Nanobody variants against the strand and helix of *Pseudomonas* TonB

A tyrosine on a strand, flanked by a valine, a serine and a glutamate and lying close to a helix that carries two adjacent arginines, gives this site its character. It belongs to the energy transducer TonB from *Pseudomonas*, shown here as a sequence that may be only one domain of the protein. TonB passes energy from the inner membrane to transporters in the outer membrane.

Target sequence: MFRFFLTVTFAFVFLGATAGCSSTADQEKKLIVGLTEHLTKFKIYPVASQLAGIEGTNKLRFTIDGDGNVVSYELVQSSGSADLDAATLELFRRAQPLPKPPAGLMKDGPITITAPLIYSLDGNI

The binder is a nanobody, a single antibody domain that reaches its target through three loops, CDR1, CDR2 and CDR3.

Starting nanobody: QVQLQESGGGLVQPGGSLRLSCAASGFTVSGNPMGWFRQAPGKEREFVAASLGAGGNKNYADSVKGRFTISTDNAKNTVYLQMNSLNSGDTAVYYCAAIFTTKVNFYNPRSYDYWGQGTQVTVSS

The predicted pose of the binder on its target:
Amino acid sequence: MFRFFLTVTFAFVFLGATAGCSSTADQEKKLIVGLTEHLTKFKIYPVASQLAGIEGTNKLRFTIDGDGNVVSYELVQSSGSADLDAATLELFRRAQPLPKPPAGLMKDGPITITAPLIYSLDGNI
Amino acid sequence: QVQLQESGGGLVQPGGSLRLSCAASGFTVSGNPMGWFRQAPGKEREFVAASLGAGGNKNYADSVKGRFTISTDNAKNTVYLQMNSLNSGDTAVYYCAAIFTTKVNFYNPRSYDYWGQGTQVTVSS
Repeated sequence: MFRFFLTVTFAFVFLGATAGCSSTADQEKKLIVGLTEHLTKFKIYPVASQLAGIEGTNKLRFTIDGDGNVVSYELVQSSGSADLDAATLELFRRAQPLPKPPAGLMKDGPITITAPLIYSLDGNI
Repeated sequence: QVQLQESGGGLVQPGGSLRLSCAASGFTVSGNPMGWFRQAPGKEREFVAASLGAGGNKNYADSVKGRFTISTDNAKNTVYLQMNSLNSGDTAVYYCAAIFTTKVNFYNPRSYDYWGQGTQVTVSS
């Protein structure tokens, strides 16, 4: 009785929705990987902080538009070191322009990303 | 003391060009985000353009995209706004502004800590 009905449901609902959802999740992952690789090119450990053994992690939250332009940013977590915090902000400015986000992520407007920046010394106990 | 001094305003014919300058003192333009805003009579101050610093992506209001260009000369500690293809809608007082905080929205005038006194641009029809 309802078995001929399944053909219509199958074609409409899951192909469109699944493609959209899978494409968005894959595009977000691709963006995060691309941004991480891009920012890493510009990461510099301040020499004075390195020699003084100063370590920390800060977090930068930023919003980008479809062209990769920064709309807003905030240092949402300090490393506890003004020098390391300044290094992250300088890195972010040097790393412009950012990679252009995939168009599928931008259909609802600008997107916001939070990136941790880790300053750690190898071989430090 | 932080100071911003705009210059280069004036009267211009429709379709003409004008270059605004913003000389900064008390800080470096390379180390701080800079913006241009404008205010027409009876209207709120509106975003025109912003720069994160040398080599960074630049943000423009949609109404000026492709016509206006923000740039910096770090040696002169000066920010410029090149305005091309001017029309009557561009008539306003133009303000240079600087951001010193770690929480930044380039489109929001409340993110800008220091402002110049403004320079009048008049496009006569």

Residues are numbered sequentially along each chain, not by an antibody scheme. Nobody has measured binding here: the structures and the effects of every replacement come from a computer model, so whether any of these nanobodies really binds is unknown.

The tyrosine is target Y73, on the strand V71 to L75. The helix offers L89, E90, R93 and R94, and loops supply N69, V70, Q96 and P97. In the starting model, binder CDR3 runs along the strand: T102, V104 and F106 pair backbone to backbone with L75, Y73 and V71. The F106 ring also covers V70, V71 and Y73, while K103 lies against E74, N105 against S72 and Y107 against V71. From CDR2, L52 reaches V70, Y73, R93 and Q96, N57 touches N69, and the N59 side chain hydrogen-bonds to the backbone of V70. Each variant below is built on the incumbent, the best design up to that point.

1. S30D — predicted call: better. S30, in CDR1, only grazes target R93, and D30 makes no lasting contact at all. The contacts therefore do not explain the gain, though a negative charge in the neighborhood of R93 and R94 may help at a distance. D30 is carried forward.

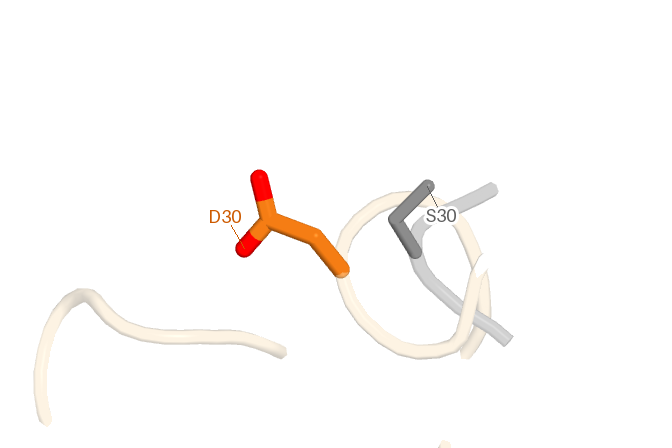
Close-up of S30D, with the old side chain in gray, the new one in orange and blue reserved for the target's residues, none of which is close enough to be drawn. Here and below, any dashes link polar atoms that lie close in one sampled model; only those that persist from model to model count as bonds in the text.

2. Model output for N57H, T102R and N105W together: severely impaired binding to the target. In the incumbent, N57 (CDR2) touches N69, V70 and Q96 and hydrogen-bonds to the backbone of V70, while in CDR3 T102 rests on L89 and N105 on S72. The model cannot place the three new side chains reliably. All are larger than those they replace, so crowding is a plausible cause, but the replacements cannot be separated. The incumbent stays.

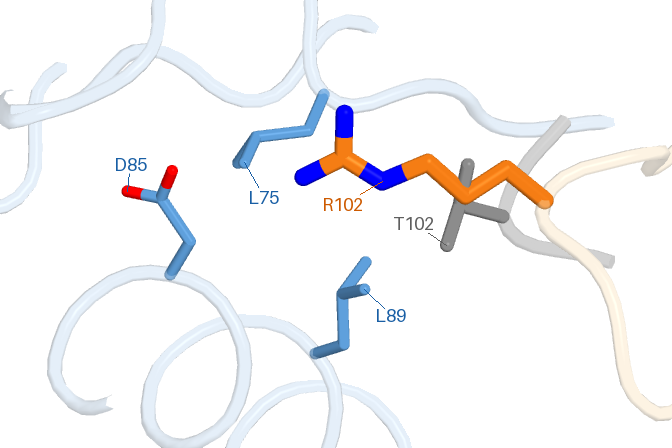
Close-up of T102R, with the variant laid onto the earlier design's pose and target residues L75, D85 and L89 drawn.

3. The variant with V104L, N105F and Y107A, all in CDR3, is predicted to be a far weaker binder than the incumbent. V104 pairs with the backbone of Y73 and covers its side chain, N105 sits against S72, and Y107 lies on V71. None of the replacements settles into a dependable position. Losing the aromatic ring over V71 may be part of the cost, though nothing here isolates it. The incumbent is unchanged.

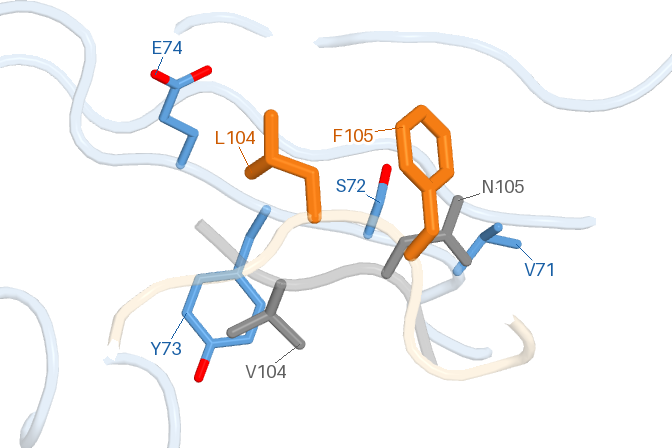
Close-up of V104L and N105F, with the variant laid onto the earlier design's pose and target residues V71, S72, Y73 and E74 drawn.

4. Judged against the incumbent, the hold of the T102P and F106L variant on the target is predicted to be about the same, neither firmer nor looser. In CDR3, T102 rests on L89, whereas P102 skims Y73, E74, L75 and L89. L106 keeps the backbone pairing with V71 but gives up the ring's cover of V70, V71 and Y73. In CDR2, L52 also loses F92 and N57 loses V70. So much lost contact would suggest a penalty, and the contacts do not show what offsets it. Neither replacement is kept.

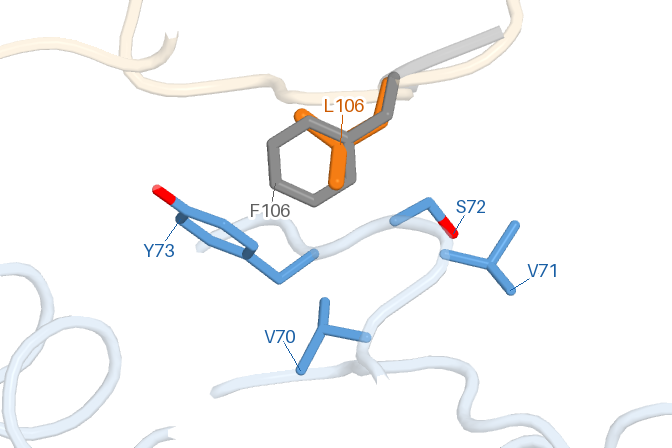
Close-up of F106L, with target residues V70, V71, S72 and Y73 drawn.

5. N105D with F106L likely favors complex formation, by the model's prediction. D105 sits against S72 just as N105 did. L106 again keeps its backbone bond to V71 without the wider packing of the phenylalanine. L52 loses F92, and N57 loses both its packing on V70 and its hydrogen bond to that residue's backbone. The listed contacts shrink while the prediction improves, so they do not explain the result, and the credit cannot be divided. Both replacements are carried forward.

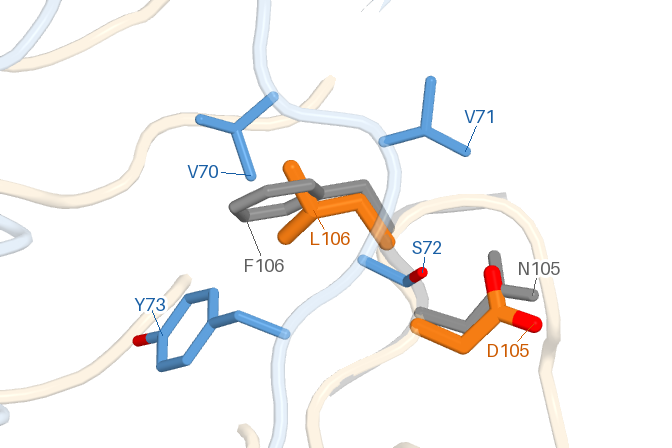
Close-up of F106L and N105D, with target residues V70, V71, S72 and Y73 drawn.

6. A54F, T101G and T102P — predicted call: better. A54, in CDR2, has no lasting contact, while F54 lies against E90, R93 and R94. In CDR3, position 101 touches nothing steadily before or after, and P102 trades T102's packing on L89 for glancing contact with Y73, E74, L75 and L89. P33 now meets R93, and N57 regains its hydrogen bond to the backbone of V70. An aromatic ring suits a surface of arginine side chains, so F54 is the likeliest contributor, but no variant isolates it. All three replacements are carried forward.

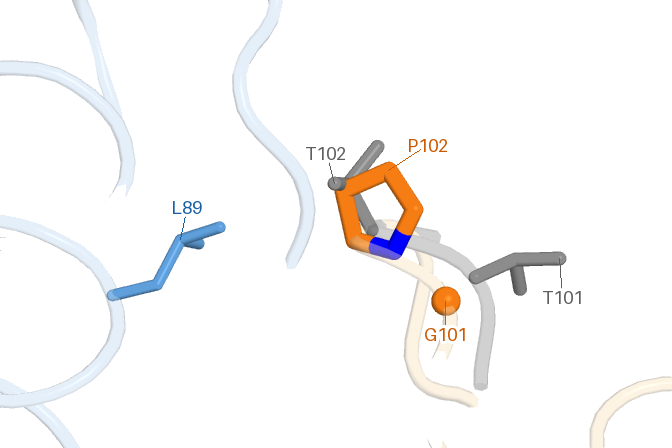
Close-up of T102P and T101G, with target residue L89 drawn.

7. Model output for N57D: severely impaired binding to the target. This CDR2 replacement stands alone, so the effect belongs to it. N57 hydrogen-bonds to the backbone of V70 and packs on V70 and Q96. D57 keeps the hydrogen bond and touches N69, Q96 and P97, but no longer packs on V70. The likely problem is a negative charge placed among neutral residues that cannot balance it. The incumbent stays.

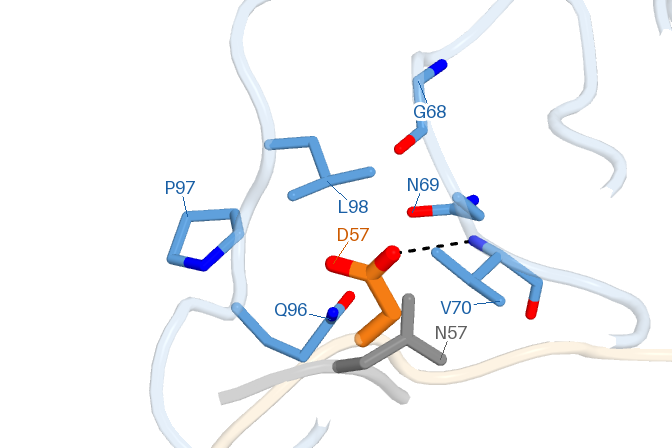
Close-up of N57D, with target residues G68, N69, V70, Q96, P97 and L98 drawn.

8. The variant with L52I, N57H and D105L is predicted to be a far weaker binder than the incumbent. In CDR2, I52 keeps L52's contacts with V70, Y73 and Q96 and adds R93. H57 bonds to and packs on N69, giving up V70 and Q96. In CDR3, D105 packs on S72, which L105 merely brushes. The lost hydrogen bond between N57 and the V70 backbone is one plausible cause, though the three replacements remain entangled. None is kept.

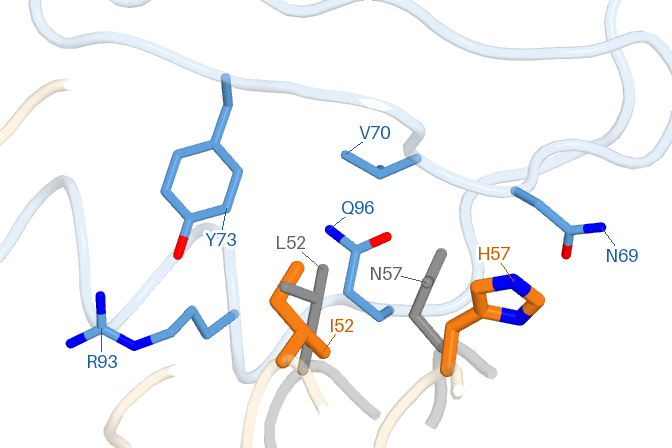
Close-up of L52I and N57H, with target residues N69, V70, Y73, R93 and Q96 drawn.

9. Judged against the incumbent, the predicted hold of the G31W, N57S and K103Y variant on the target is much looser. G31 (CDR1) uses its backbone to hydrogen-bond to R93, N57 (CDR2) bonds to the V70 backbone, and K103 (CDR3) forms a salt bridge with E74. The new residues have no reliable modeled position. Tyrosine cannot supply the positive charge that E74 meets in K103, which may account for some of the loss. The incumbent is retained.

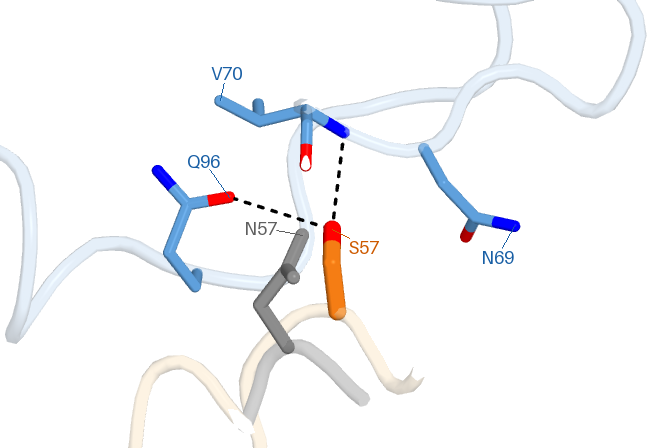
Close-up of N57S, with target residues N69, V70 and Q96 drawn.

10. L106F likely disfavors complex formation, and strongly, in the model's estimate. This is a single replacement in CDR3. L106 pairs with the backbone of V71 and packs on its side chain; F106 does both and reaches V70 as well. P102 even gains a backbone bond to L75, while L52 loses V70. The larger ring may be displacing L52, but the contacts alone do not explain so large a drop. Leucine stays.

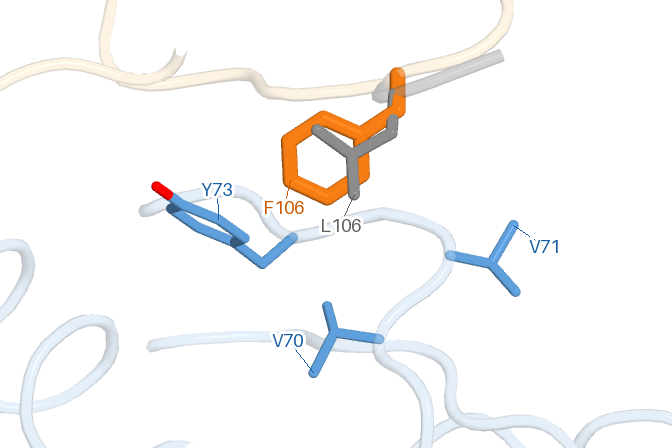
Close-up of L106F, with target residues V70, V71 and Y73 drawn.

11. G56V and D105R — predicted call: far worse. G56, in CDR2, only skims Q96 and P97, and D105, in CDR3, packs on S72. Neither new side chain is placed with any certainty. Valine adds bulk where glycine has no side chain, so crowding near Q96 and P97 is possible, but the two effects are not separated. The incumbent stands.

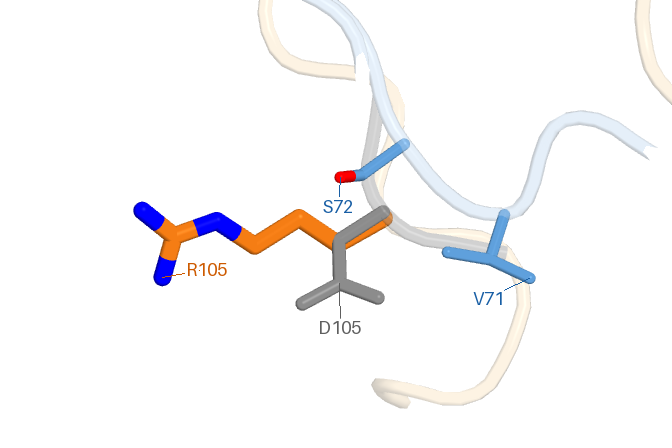
Close-up of D105R, with the variant laid onto the earlier design's pose and target residues V71 and S72 drawn.

12. Model output for D105N: essentially unaltered binding to the target. Either residue, in CDR3, packs on S72. The two side chains are polar and nearly equal in size, so the negative charge itself seems to matter little here. With no predicted gain, D105 remains in the incumbent.

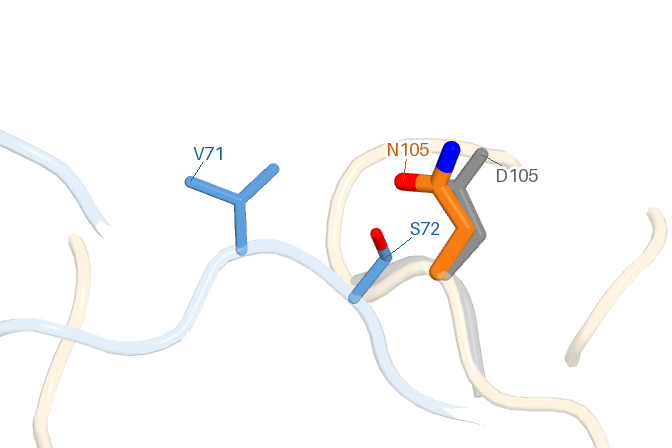
Close-up of D105N, with target residues V71 and S72 drawn.

13. The variant with L52S, D105N and Y107R is predicted to be a far weaker binder than the incumbent. S52 (CDR2) hydrogen-bonds to Q96 but abandons L52's packing on V70 and Y73. N105 still sits on S72, and R107 (CDR3) finds no steady partner where Y107 covered V71. N57 gains a hydrogen bond to Q96. Since D105N alone is neutral, the loss probably lies with the other two, which both give up apolar contact. The incumbent is unchanged.

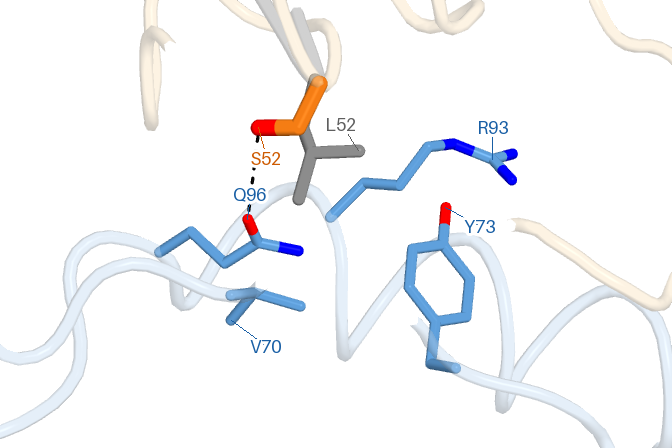
Close-up of L52S, with target residues V70, Y73, R93 and Q96 drawn.

14. Judged against the incumbent, the predicted hold of the F54I, G56T and N57L variant, changed only in CDR2, is much looser. I54 keeps E90 and R94 but loses R93, and T56 grazes Q96 alone. L57 packs on N69, V70 and Q96 without N57's hydrogen bond to the V70 backbone. L52 shifts from Y73 toward R93. A leucine side chain cannot hydrogen-bond, a likely part of the penalty. None of the three is kept.

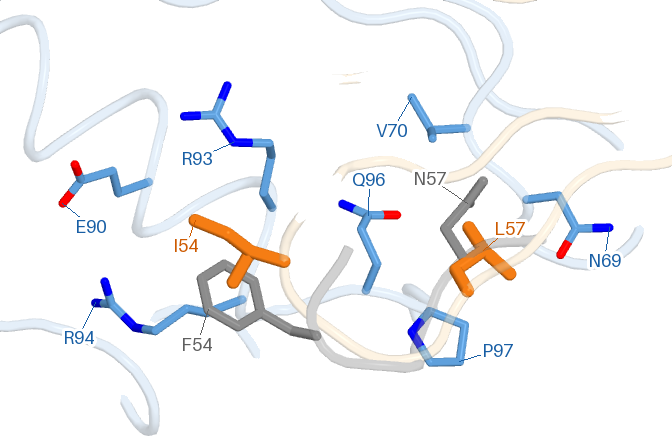
Close-up of N57L and F54I, with target residues N69, V70, E90, R93, R94, Q96 and P97 drawn.

15. F54M with L106D likely disfavors complex formation, again strongly, according to the prediction. F54 (CDR2) covers E90, R93 and R94, and L106 (CDR3) packs on V71 while pairing with its backbone. Neither replacement has a trustworthy position in the model. A charged aspartate is a poor match for apolar V71, though M54 may share the blame. The incumbent stays.

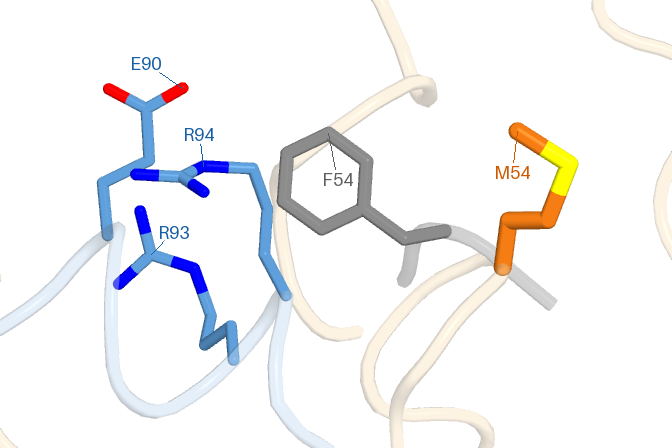
Close-up of F54M, with the variant laid onto the earlier design's pose and target residues E90, R93 and R94 drawn.

16. L52S and F54A — predicted call: far worse. Both shrink CDR2 side chains. S52 only brushes R93 and Q96, losing V70 and Y73, and A54 touches nothing steadily where F54 met E90, R93 and R94. N57 and N59 both lose their hydrogen bonds to the V70 backbone. Small side chains probably leave too much of this surface uncovered, but the two cannot be ranked. The incumbent is kept.

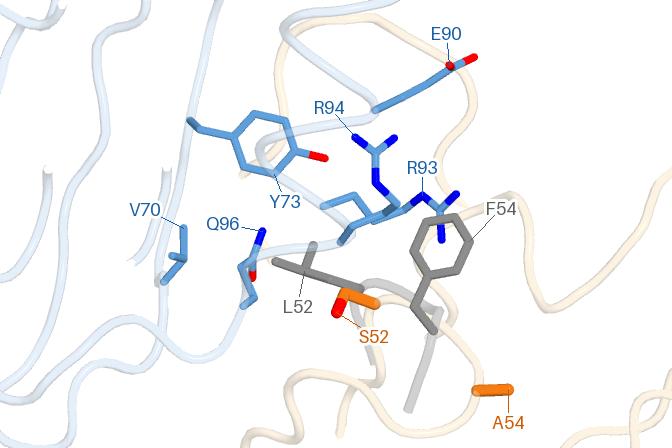
Close-up of L52S and F54A, with target residues V70, Y73, E90, R93, R94 and Q96 drawn.

17. Model output for F54H and P102L: severely impaired binding to the target. H54 (CDR2) keeps F54's packing on E90, R93 and R94 and adds a hydrogen bond to E90, while L102 (CDR3) packs on L89, which P102 merely skims. Elsewhere, G31 loses its backbone bond to R93 and N57 its bond to the V70 backbone. Those losses may contribute, but the contacts at the replaced positions give no reason for the fall. Neither replacement is kept.

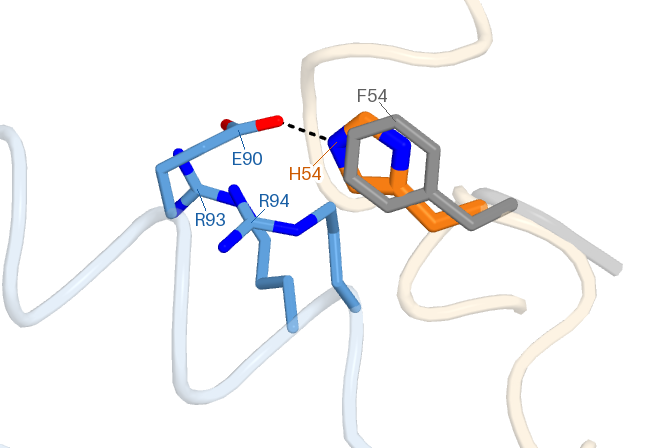
Close-up of F54H, with target residues E90, R93 and R94 drawn.

The overall best is therefore the variant from the sixth trial, which carries S30D, A54F, T101G, T102P, N105D and F106L and is predicted to bind far better than the starting nanobody.

Final nanobody: QVQLQESGGGLVQPGGSLRLSCAASGFTVDGNPMGWFRQAPGKEREFVAASLGFGGNKNYADSVKGRFTISTDNAKNTVYLQMNSLNSGDTAVYYCAAIFGPKVDLYNPRSYDYWGQGTQVTVSS

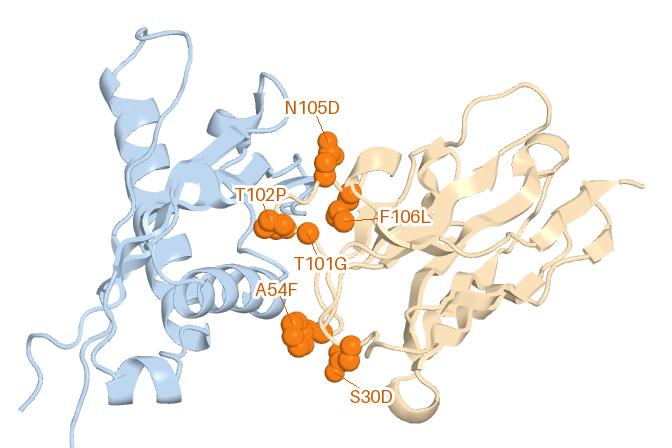
The whole final complex, with the target in pale blue, the binder in pale orange and the side chains that differ from the start as orange spheres.

What this target wants, as far as the predictions go, is a CDR3 that runs along the strand and a CDR2 that covers V70 and the neighboring helix. In CDR3, they favor a lysine at 103 to meet E74, a modest apolar residue at 104 over Y73, and a small polar residue at 105 beside S72, where aspartate and asparagine serve equally well. Leucine at 106 is clearly preferred to phenylalanine in the final setting, even though phenylalanine makes more contacts. An aromatic residue at 107 suits V71. The cases for 103, 104 and 107 rest on variants with several replacements, so they are weaker.

In CDR2, N57 is the most exacting position. Aspartate fails there on its own, and histidine, serine and leucine appear only in variants that fare far worse. A neutral side chain that can hydrogen-bond to the V70 backbone seems necessary, though not sufficient. Leucine at 52 and phenylalanine at 54 supply apolar and aromatic cover over V70, Y73 and the arginines. Every variant that changes either one is predicted to be far worse, but always alongside another replacement. Glycine at 56 looks best left alone, with the same caution. An acidic residue at 30 is favored, for reasons the contacts do not reveal.

The predictions advise against charge beside V70 and V71, bulk beside S72, and small side chains at 52 and 54. They also warn against judging a replacement by its contacts alone: D57, F106 and H54 all keep or add contacts in variants predicted to bind far worse.